# Side-chain replacements in a nanobody against a helix-turn-helix protein

The starting design is a nanobody (VHH) that sits against a helical surface of its target, a helix-turn-helix DNA binding domain protein. All structures and outcomes described here are computed predictions, not experimental measurements.

Target sequence: MPVRRSPWMNERAQLLVQYLAERHALVMTEEMARVHISGKLDMTAEFMGIGRQSAKMYINDDYVRRMADSFAGAVRDLQARSPRRGLRAVPDDD

Starting design: QVQLVESGGGLVQAGGSLRLSCAASGFGVRVLMMGWYRQAPGKQRELVAAIDSDGITLYADFVEGRFTISRGNAKNTVYLQMNSLSVEDTAVYYCATLARLGGRPRSVYWGQGTQVTVSS

Predicted starting complex, target first:
């Protein structure tokens, strides 16, 4: 299902994609970035009991950069827990 | 049923510190976001701080770096470290969580509140 396109959403989605690529060498499509940002917007609005438009003030550039850092951390954790990756990575390369 | 256990409130001198804690529990509970609101007499309840399951934090502007929300080691537990308190911080502080209980739609659950009183 397509996520709403708007200047606000486009700016946040592009920032997420750019920061992941530049800071973490990870690739995410803009469509997937829109999905992640929309999810955080919905969750924040629900928690605060406010509308989505009002919740946009909380999903600022700093928040998006922290989203990227958290996503990258989750990717690293998944890779470390993979039996094949864990076996390749761990004992003799310290 | 979601239960929220709050602690850490009380009376403190201006310039002092308090640490609030809150633990959410319930069979099959999945917490998406936790935080604190506060309400002073005659005022509307307002967000103080929140943290989501990814550890991303939000703060109200009035916090001005004085408070820090963090997750504890215990499951579904958060802390609010409150420093440099002033009389304007006097309020009832409510723990809140956005959580899913079983197959039900996610909802916000509230604690009973804890009084914080800052004396000059």
């Amino acid at each position: 299902m397509p996520v709403r396109r708007s200047p606000w959403m486009n700016e946040r989605a592009q920032l997420l994609v750019q920061y992941l690529a530049e800071r973490h060498a990870l690739v995410m499509t803009e469509e997937m970035a829109r999905v992640h940002i929309s999810g955080k917007l919905d969750m924040t609005a629900e928690f605060m009991g406010i509308g989505r438009q009002s919740a946009k003030m909380y999903i600022n550039d700093d928040y998006v950069r922290r989203m990227a850092d958290s996503f990258a951390g989750a990717v690293r954790d998944l890779q470390a827990r993979s039996p094949r990756r864990g076996l390749r990575a761990v004992p003799d390369d310290d | 049923q979601v239960q929220l256990v709050e602690s850490g409130g009380g009376l403190v001198q201006a310039g002092g510190s308090l640490r609030l804690s809150c633990a959410a529990s319930g069979f099959g509970v999945r917490v998406l976001m936790m935080g604190w609101y506060r309400q002073a007499p005659g005022k509307q309840r307002e967000l103080v701080a929140a943290i989501d399951s990814d550890g991303i934090t939000l703060y109200a502007d009035f916090v001005e770096g004085r408070f820090t929300i963090s997750r504890g080691n215990a499951k579904n537990t958060v802390y609010l470290q409150m420093n440099s308190l002033s009389v304007e911080d006097t309020a009832v502080y409510y723990c809140a969580t956005l959580a899913r209980l079983g197959g039900r739609p996610r909802s916000v659950y509230w604690g009973q509140g804890t009084q914080v009183t800052v004396s000059s």

Residues are numbered sequentially along each chain, not by an antibody scheme. The target's Phe47 is surrounded by the binder's Met33, Tyr37, Ala50, Ala96, Leu98 and Val108, while framework Leu47 rests on target Met48. In the binder's CDR2 loop, Asp52 and Asp54 form salt bridges with target Lys40, and Ile56, Thr57 and Leu58 cover target Tyr58, Tyr63, Arg66 and Met67. From CDR3, Arg106 pairs with target Glu46.

Each mutant is made from, and compared with, the best design so far, called the reference.

## 1. Arg106Val

With Arg106Val, predicted binding drops. The binder's arginine lies against target Glu46 and forms a salt bridge with it, whereas the short, uncharged valine hardly reaches it. The starting design remains the reference.

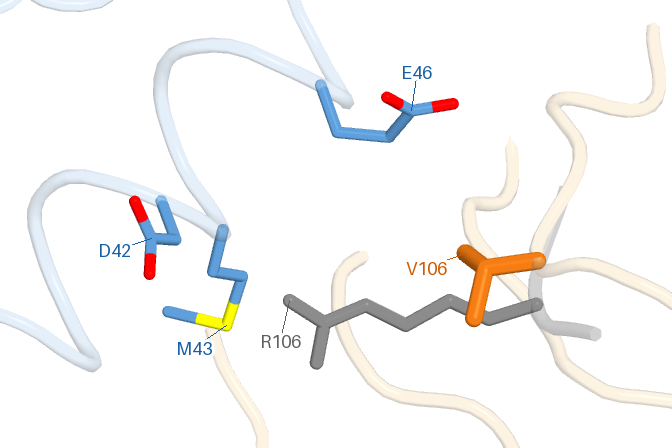
Arg106Val near target Asp42, Met43 and Glu46, with the old side chain gray, the new one orange and target residues blue. Each close-up shows one of several predicted models, with close polar atoms joined by dashes; the text counts only contacts that most of the models share.

## 2. Leu58Tyr

The Leu58Tyr mutant is predicted to associate about as readily as the reference. The new ring keeps contact with target Tyr58 but trades target Tyr63 for Met48, and binder Val108 leaves target Phe47. Gains and losses may cancel, and leucine stays.

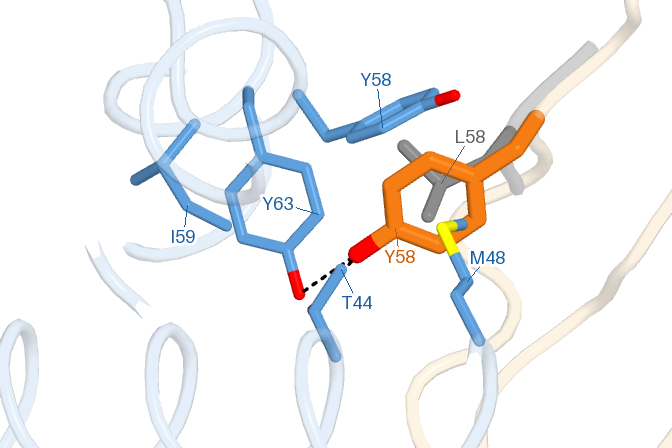
Leu58Tyr beside target Met48, Tyr58 and Tyr63.

## 3. Leu98Ile

Introducing Leu98Ile greatly impairs modelled binding. The CDR3 leucine touches target Met43, Glu46 and Phe47, but the mutant cannot be placed reliably. Isoleucine is equally hydrophobic yet branches nearer the backbone, so shape may be the problem. Leucine is retained.

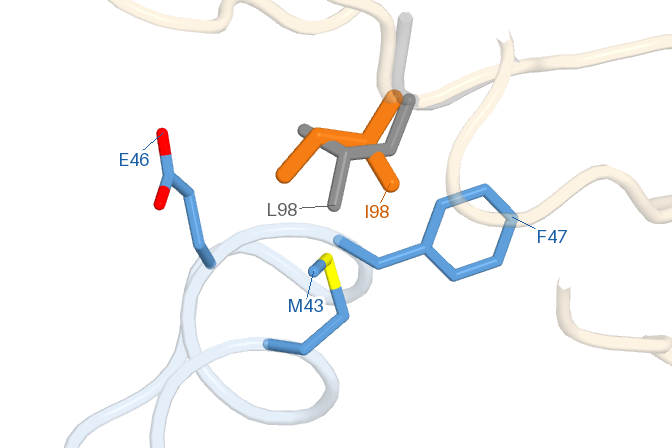
Leu98Ile with target Met43, Glu46 and Phe47.

## 4. Asp54Leu

For Asp54Leu, predicted affinity falls sharply. The salt bridge to target Lys40 disappears, as does the contact of binder Leu98 with target Phe47. A new hydrogen bond from the leucine's backbone to target Ser70 apparently cannot compensate, and aspartate stays.

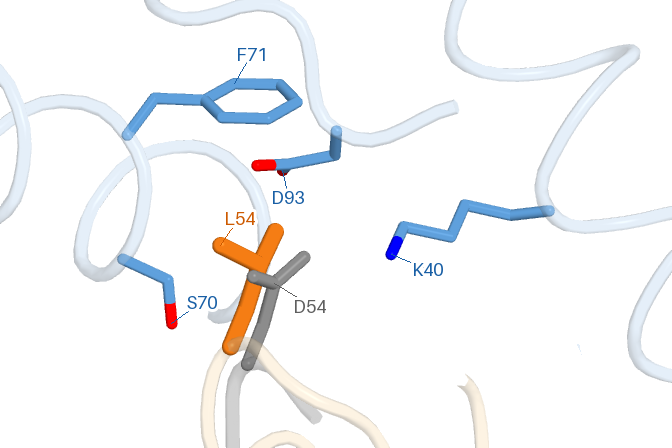
Asp54Leu near target Lys40, Ser70 and Phe71.

## 5. Ala96Trp

Computed binding drops steeply with Ala96Trp. The small CDR3 alanine sits directly against target Phe47, where a rigid indole probably lacks room, although the mutant yields no dependable structure to confirm this. It is set aside.

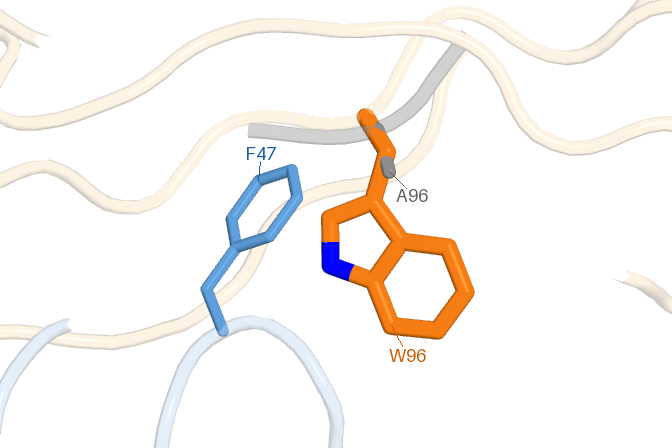
Ala96Trp with target Phe47.

## 6. Arg106Leu

The Arg106Leu mutant is expected to associate less readily than the reference. Leucine is longer than valine but likewise only grazes target Glu46, suggesting that a hydrocarbon is a poor partner for this carboxylate. Arginine stays.

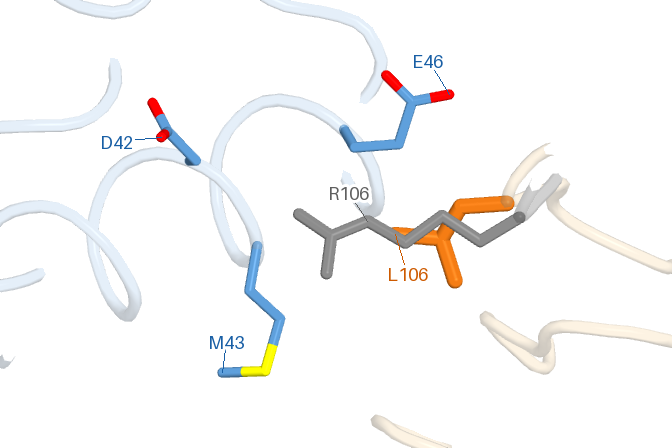
Arg106Leu near target Asp42, Met43 and Glu46.

## 7. Thr97Arg

Placed in CDR3, Thr97Arg impairs predicted binding. Both the old and new residues make only marginal contact with target Phe47, so the contacts do not explain the loss. The reference is unchanged.

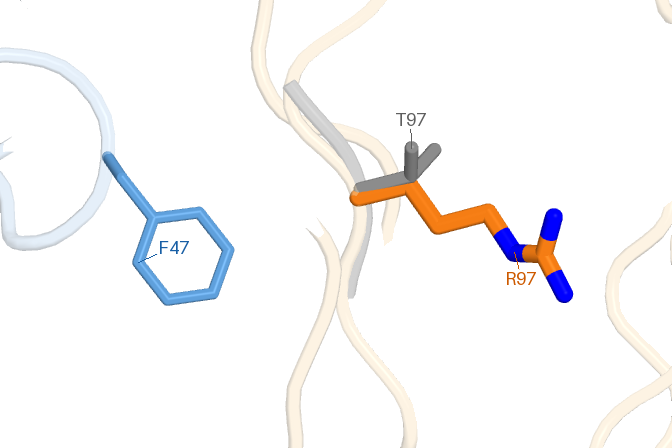
Thr97Arg with target Phe47.

## 8. Asp54Tyr

For Asp54Tyr, modelled affinity falls far below that of the reference. The mutant's placement is uncertain, but tyrosine, like leucine, lacks the charge that pairs with target Lys40. Both results point to that salt bridge, and aspartate is kept.

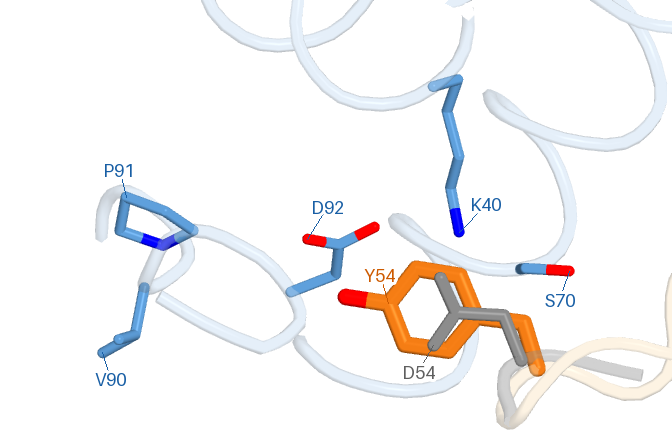
Asp54Tyr with target residues including Lys40 and Ser70.

## 9. Gly35Leu

With Gly35Leu, predicted binding drops markedly. This CDR1 glycine only brushes target Phe47, and no trustworthy arrangement emerges for the mutant. An added side chain may crowd the binder residues around that ring. Glycine stays.

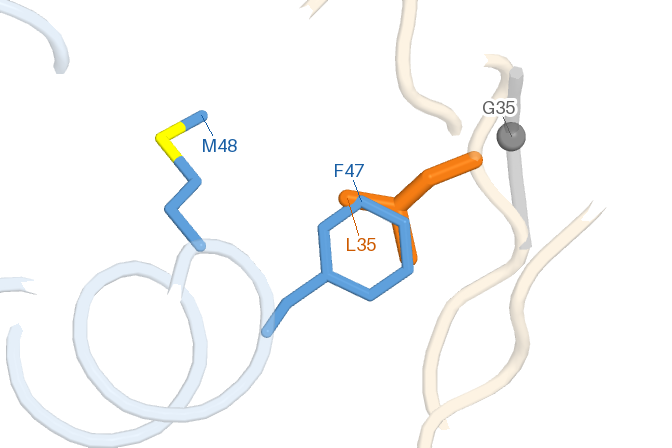
Gly35Leu, laid onto the reference's pose, with target Phe47 and Met48.

## 10. Arg106Lys

The Arg106Lys mutant is predicted to associate less readily than the reference. Lysine preserves both the packing and the salt bridge with target Glu46, leaving the decline unexplained by contacts. Positive charge alone seems insufficient, and arginine remains.

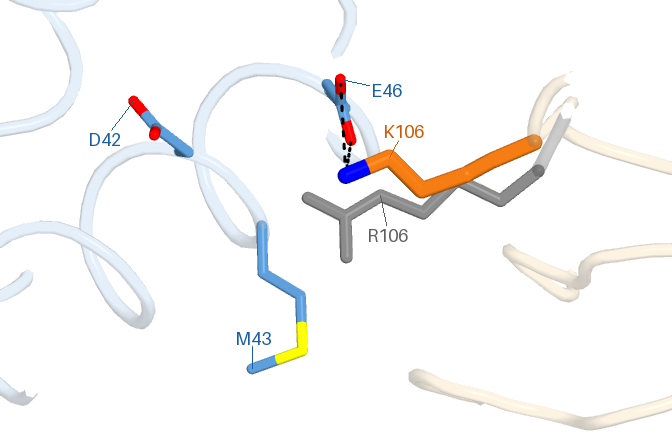
Arg106Lys near target Asp42, Met43 and Glu46.

## 11. Ala96Phe

Introducing Ala96Phe severely impairs computed binding. As with tryptophan, alanine's fit against target Phe47 gives way to a complex that cannot be modelled with confidence. Broad, rigid rings appear unsuited to this position, and the reference stands.

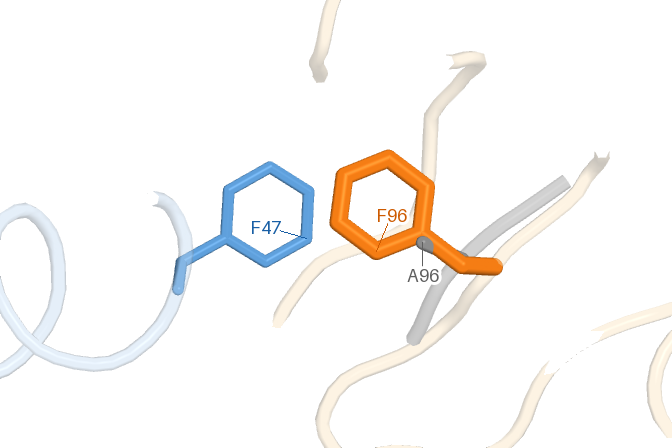
Ala96Phe with target Phe47.

## 12. Leu58Ile

For Leu58Ile, predicted affinity rises. Isoleucine keeps leucine's contacts with target Tyr58 and Tyr63 and adds target Met48, which tyrosine reaches only while giving up Tyr63. Its branching seems to cover this hydrophobic patch more fully. This mutant becomes the reference.

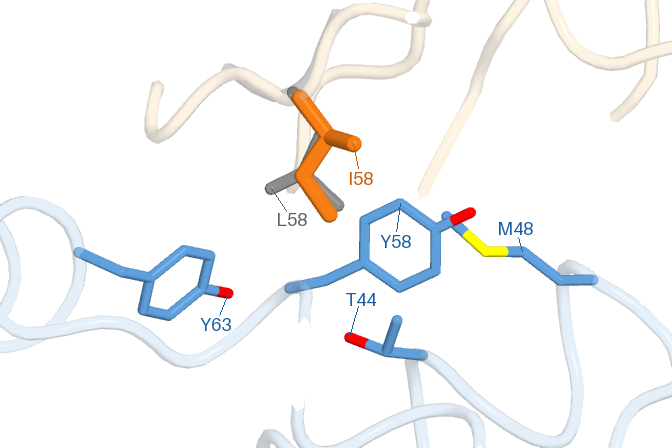
Leu58Ile beside target Met48, Tyr58 and Tyr63.

## 13. Ala96Lys

Modelled binding rises with Ala96Lys. Like alanine, lysine lies against target Phe47, but it also hydrogen-bonds to that residue's backbone, and binder Leu47 gains contact with target Tyr58. A slender, flexible chain can plausibly pass where rings cannot and bring its amino group to the backbone carbonyl. The replacement joins Leu58Ile in the reference.

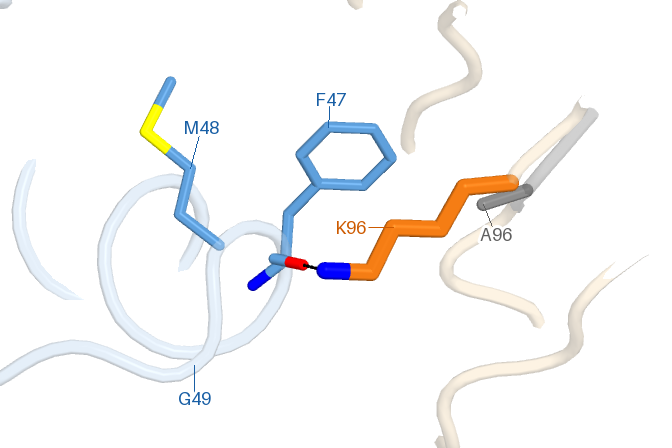
Ala96Lys near target Phe47, Met48 and Gly49.

## 14. Leu32Gly

The Leu32Gly mutant is expected to associate about as readily as the reference. The CDR1 leucine scarcely meets target Met43, so little seems lost when glycine makes no lasting contact. Elsewhere, binder Arg106 gains target Met43 while binder Leu47 loses target Tyr58. The replacement is not kept.

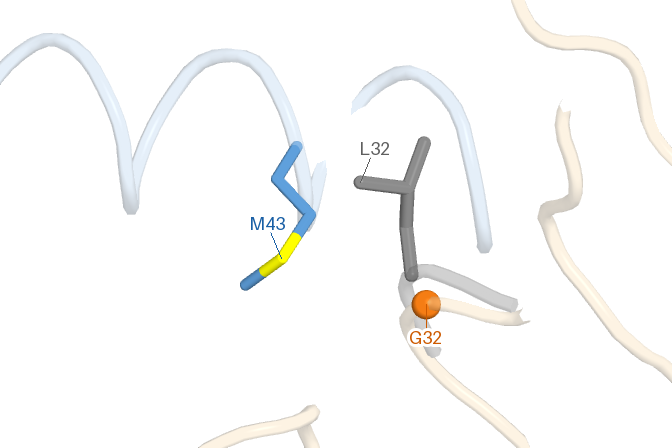
Leu32Gly with target Met43.

## 15. Lys96Met

Introducing Lys96Met impairs predicted binding. Methionine still rests on target Phe47 but lacks the hydrogen bond to its backbone, and binder Leu47 parts from target Tyr58. Because both side chains are long and flexible, the comparison suggests that lysine's polar tip matters. Lysine stays.

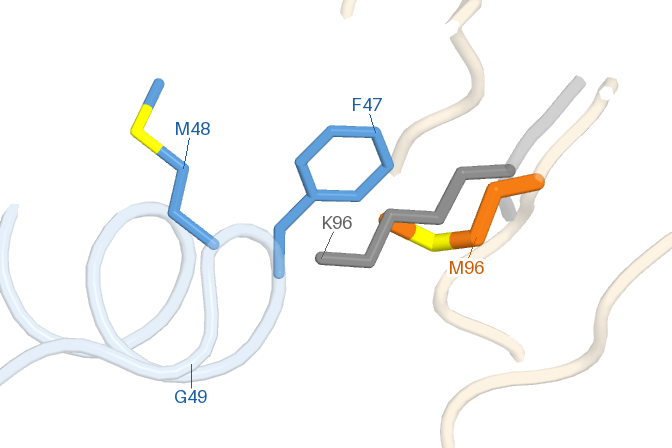
Lys96Met near target Phe47, Met48 and Gly49.

## 16. Arg106Ser

For Arg106Ser, computed affinity stays roughly level. A hydrogen bond replaces the salt bridge to target Glu46, and binder Leu47 loses target Met48. A well-placed polar group may matter more than charge here, though the valine, leucine and lysine mutants come from an earlier reference. Arginine is retained.

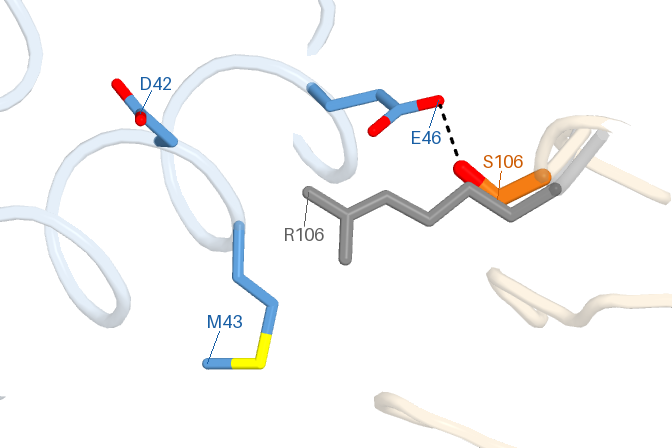
Arg106Ser near target Asp42, Met43 and Glu46.

## 17. Ile56Leu

With Ile56Leu, predicted binding rises. Leucine maintains the contacts with target Tyr63, Arg66 and Met67 and also reaches target Lys40. The backbone of binder Asp54 gains a hydrogen bond to target Ser70, while binder Asp52 loses its bond to target Tyr63. Branching farther from the backbone may let CDR2 settle more closely. This mutant becomes the reference.

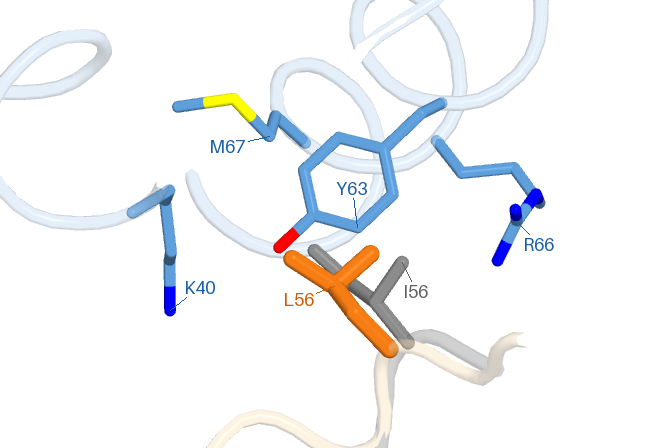
Ile56Leu among target Lys40, Tyr63, Arg66 and Met67.

## 18. Met34Val

The Met34Val mutant is predicted to associate about as readily as the reference. Either CDR1 residue merely skims target Phe47, consistent with a minor role at the interface. Methionine stays.

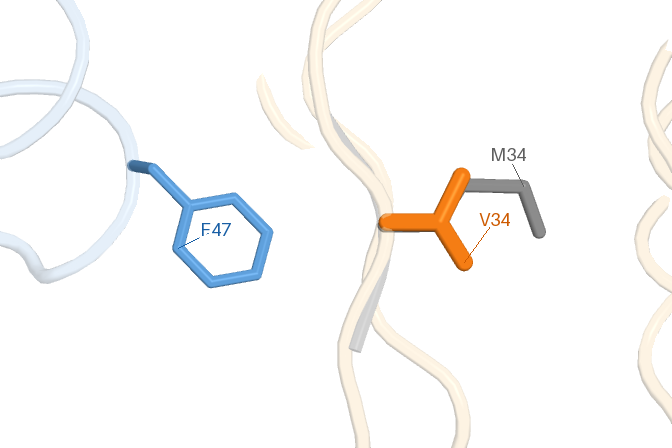
Met34Val with target Phe47.

## The final design and what the target wants

The best design of the series is Ile56Leu + Leu58Ile + Ala96Lys. Its interface is modelled with confidence, and its predicted binding is far better than that of the start.

Final design: QVQLVESGGGLVQAGGSLRLSCAASGFGVRVLMMGWYRQAPGKQRELVAAIDSDGLTIYADFVEGRFTISRGNAKNTVYLQMNSLSVEDTAVYYCKTLARLGGRPRSVYWGQGTQVTVSS

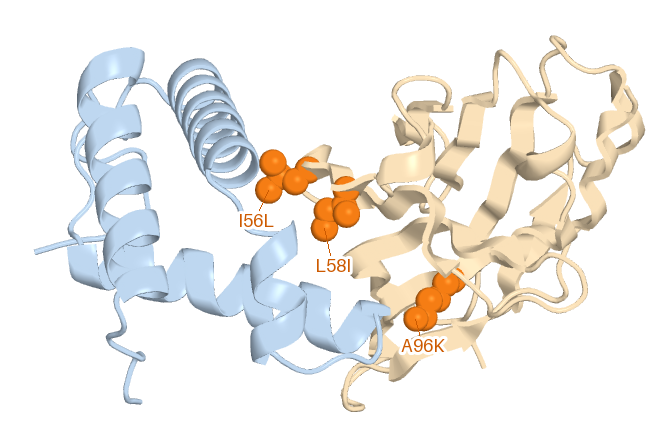
The final complex, with the target pale blue, the binder pale orange and the side chains that differ from the start as orange spheres.

The predictions favor a close enclosure of target Phe47 by binder Met33, Tyr37, Ala50 and Leu98, with a flexible lysine at 96 reaching the target backbone. They disfavor aromatic rings at 96, leucine at 35, arginine at 97 and isoleucine at 98.

In CDR2, they favor aspartates facing target Lys40, although only Asp54 is tested by replacement, and the models retain Thr57 hydrogen-bonded to target Arg66. Aliphatic shape matters on either side: leucine at 56 suits target Lys40, Tyr63, Arg66 and Met67, while isoleucine at 58 suits target Met48, Tyr58 and Tyr63.

Opposite target Glu46, the predictions favor arginine at binder position 106, with serine comparable and valine, leucine and lysine poorer. Binder positions 32 and 34 tolerate the replacements tried. Overall, the models favor closely fitted hydrophobic side chains, bordered by polar groups that meet the target's charges and backbone.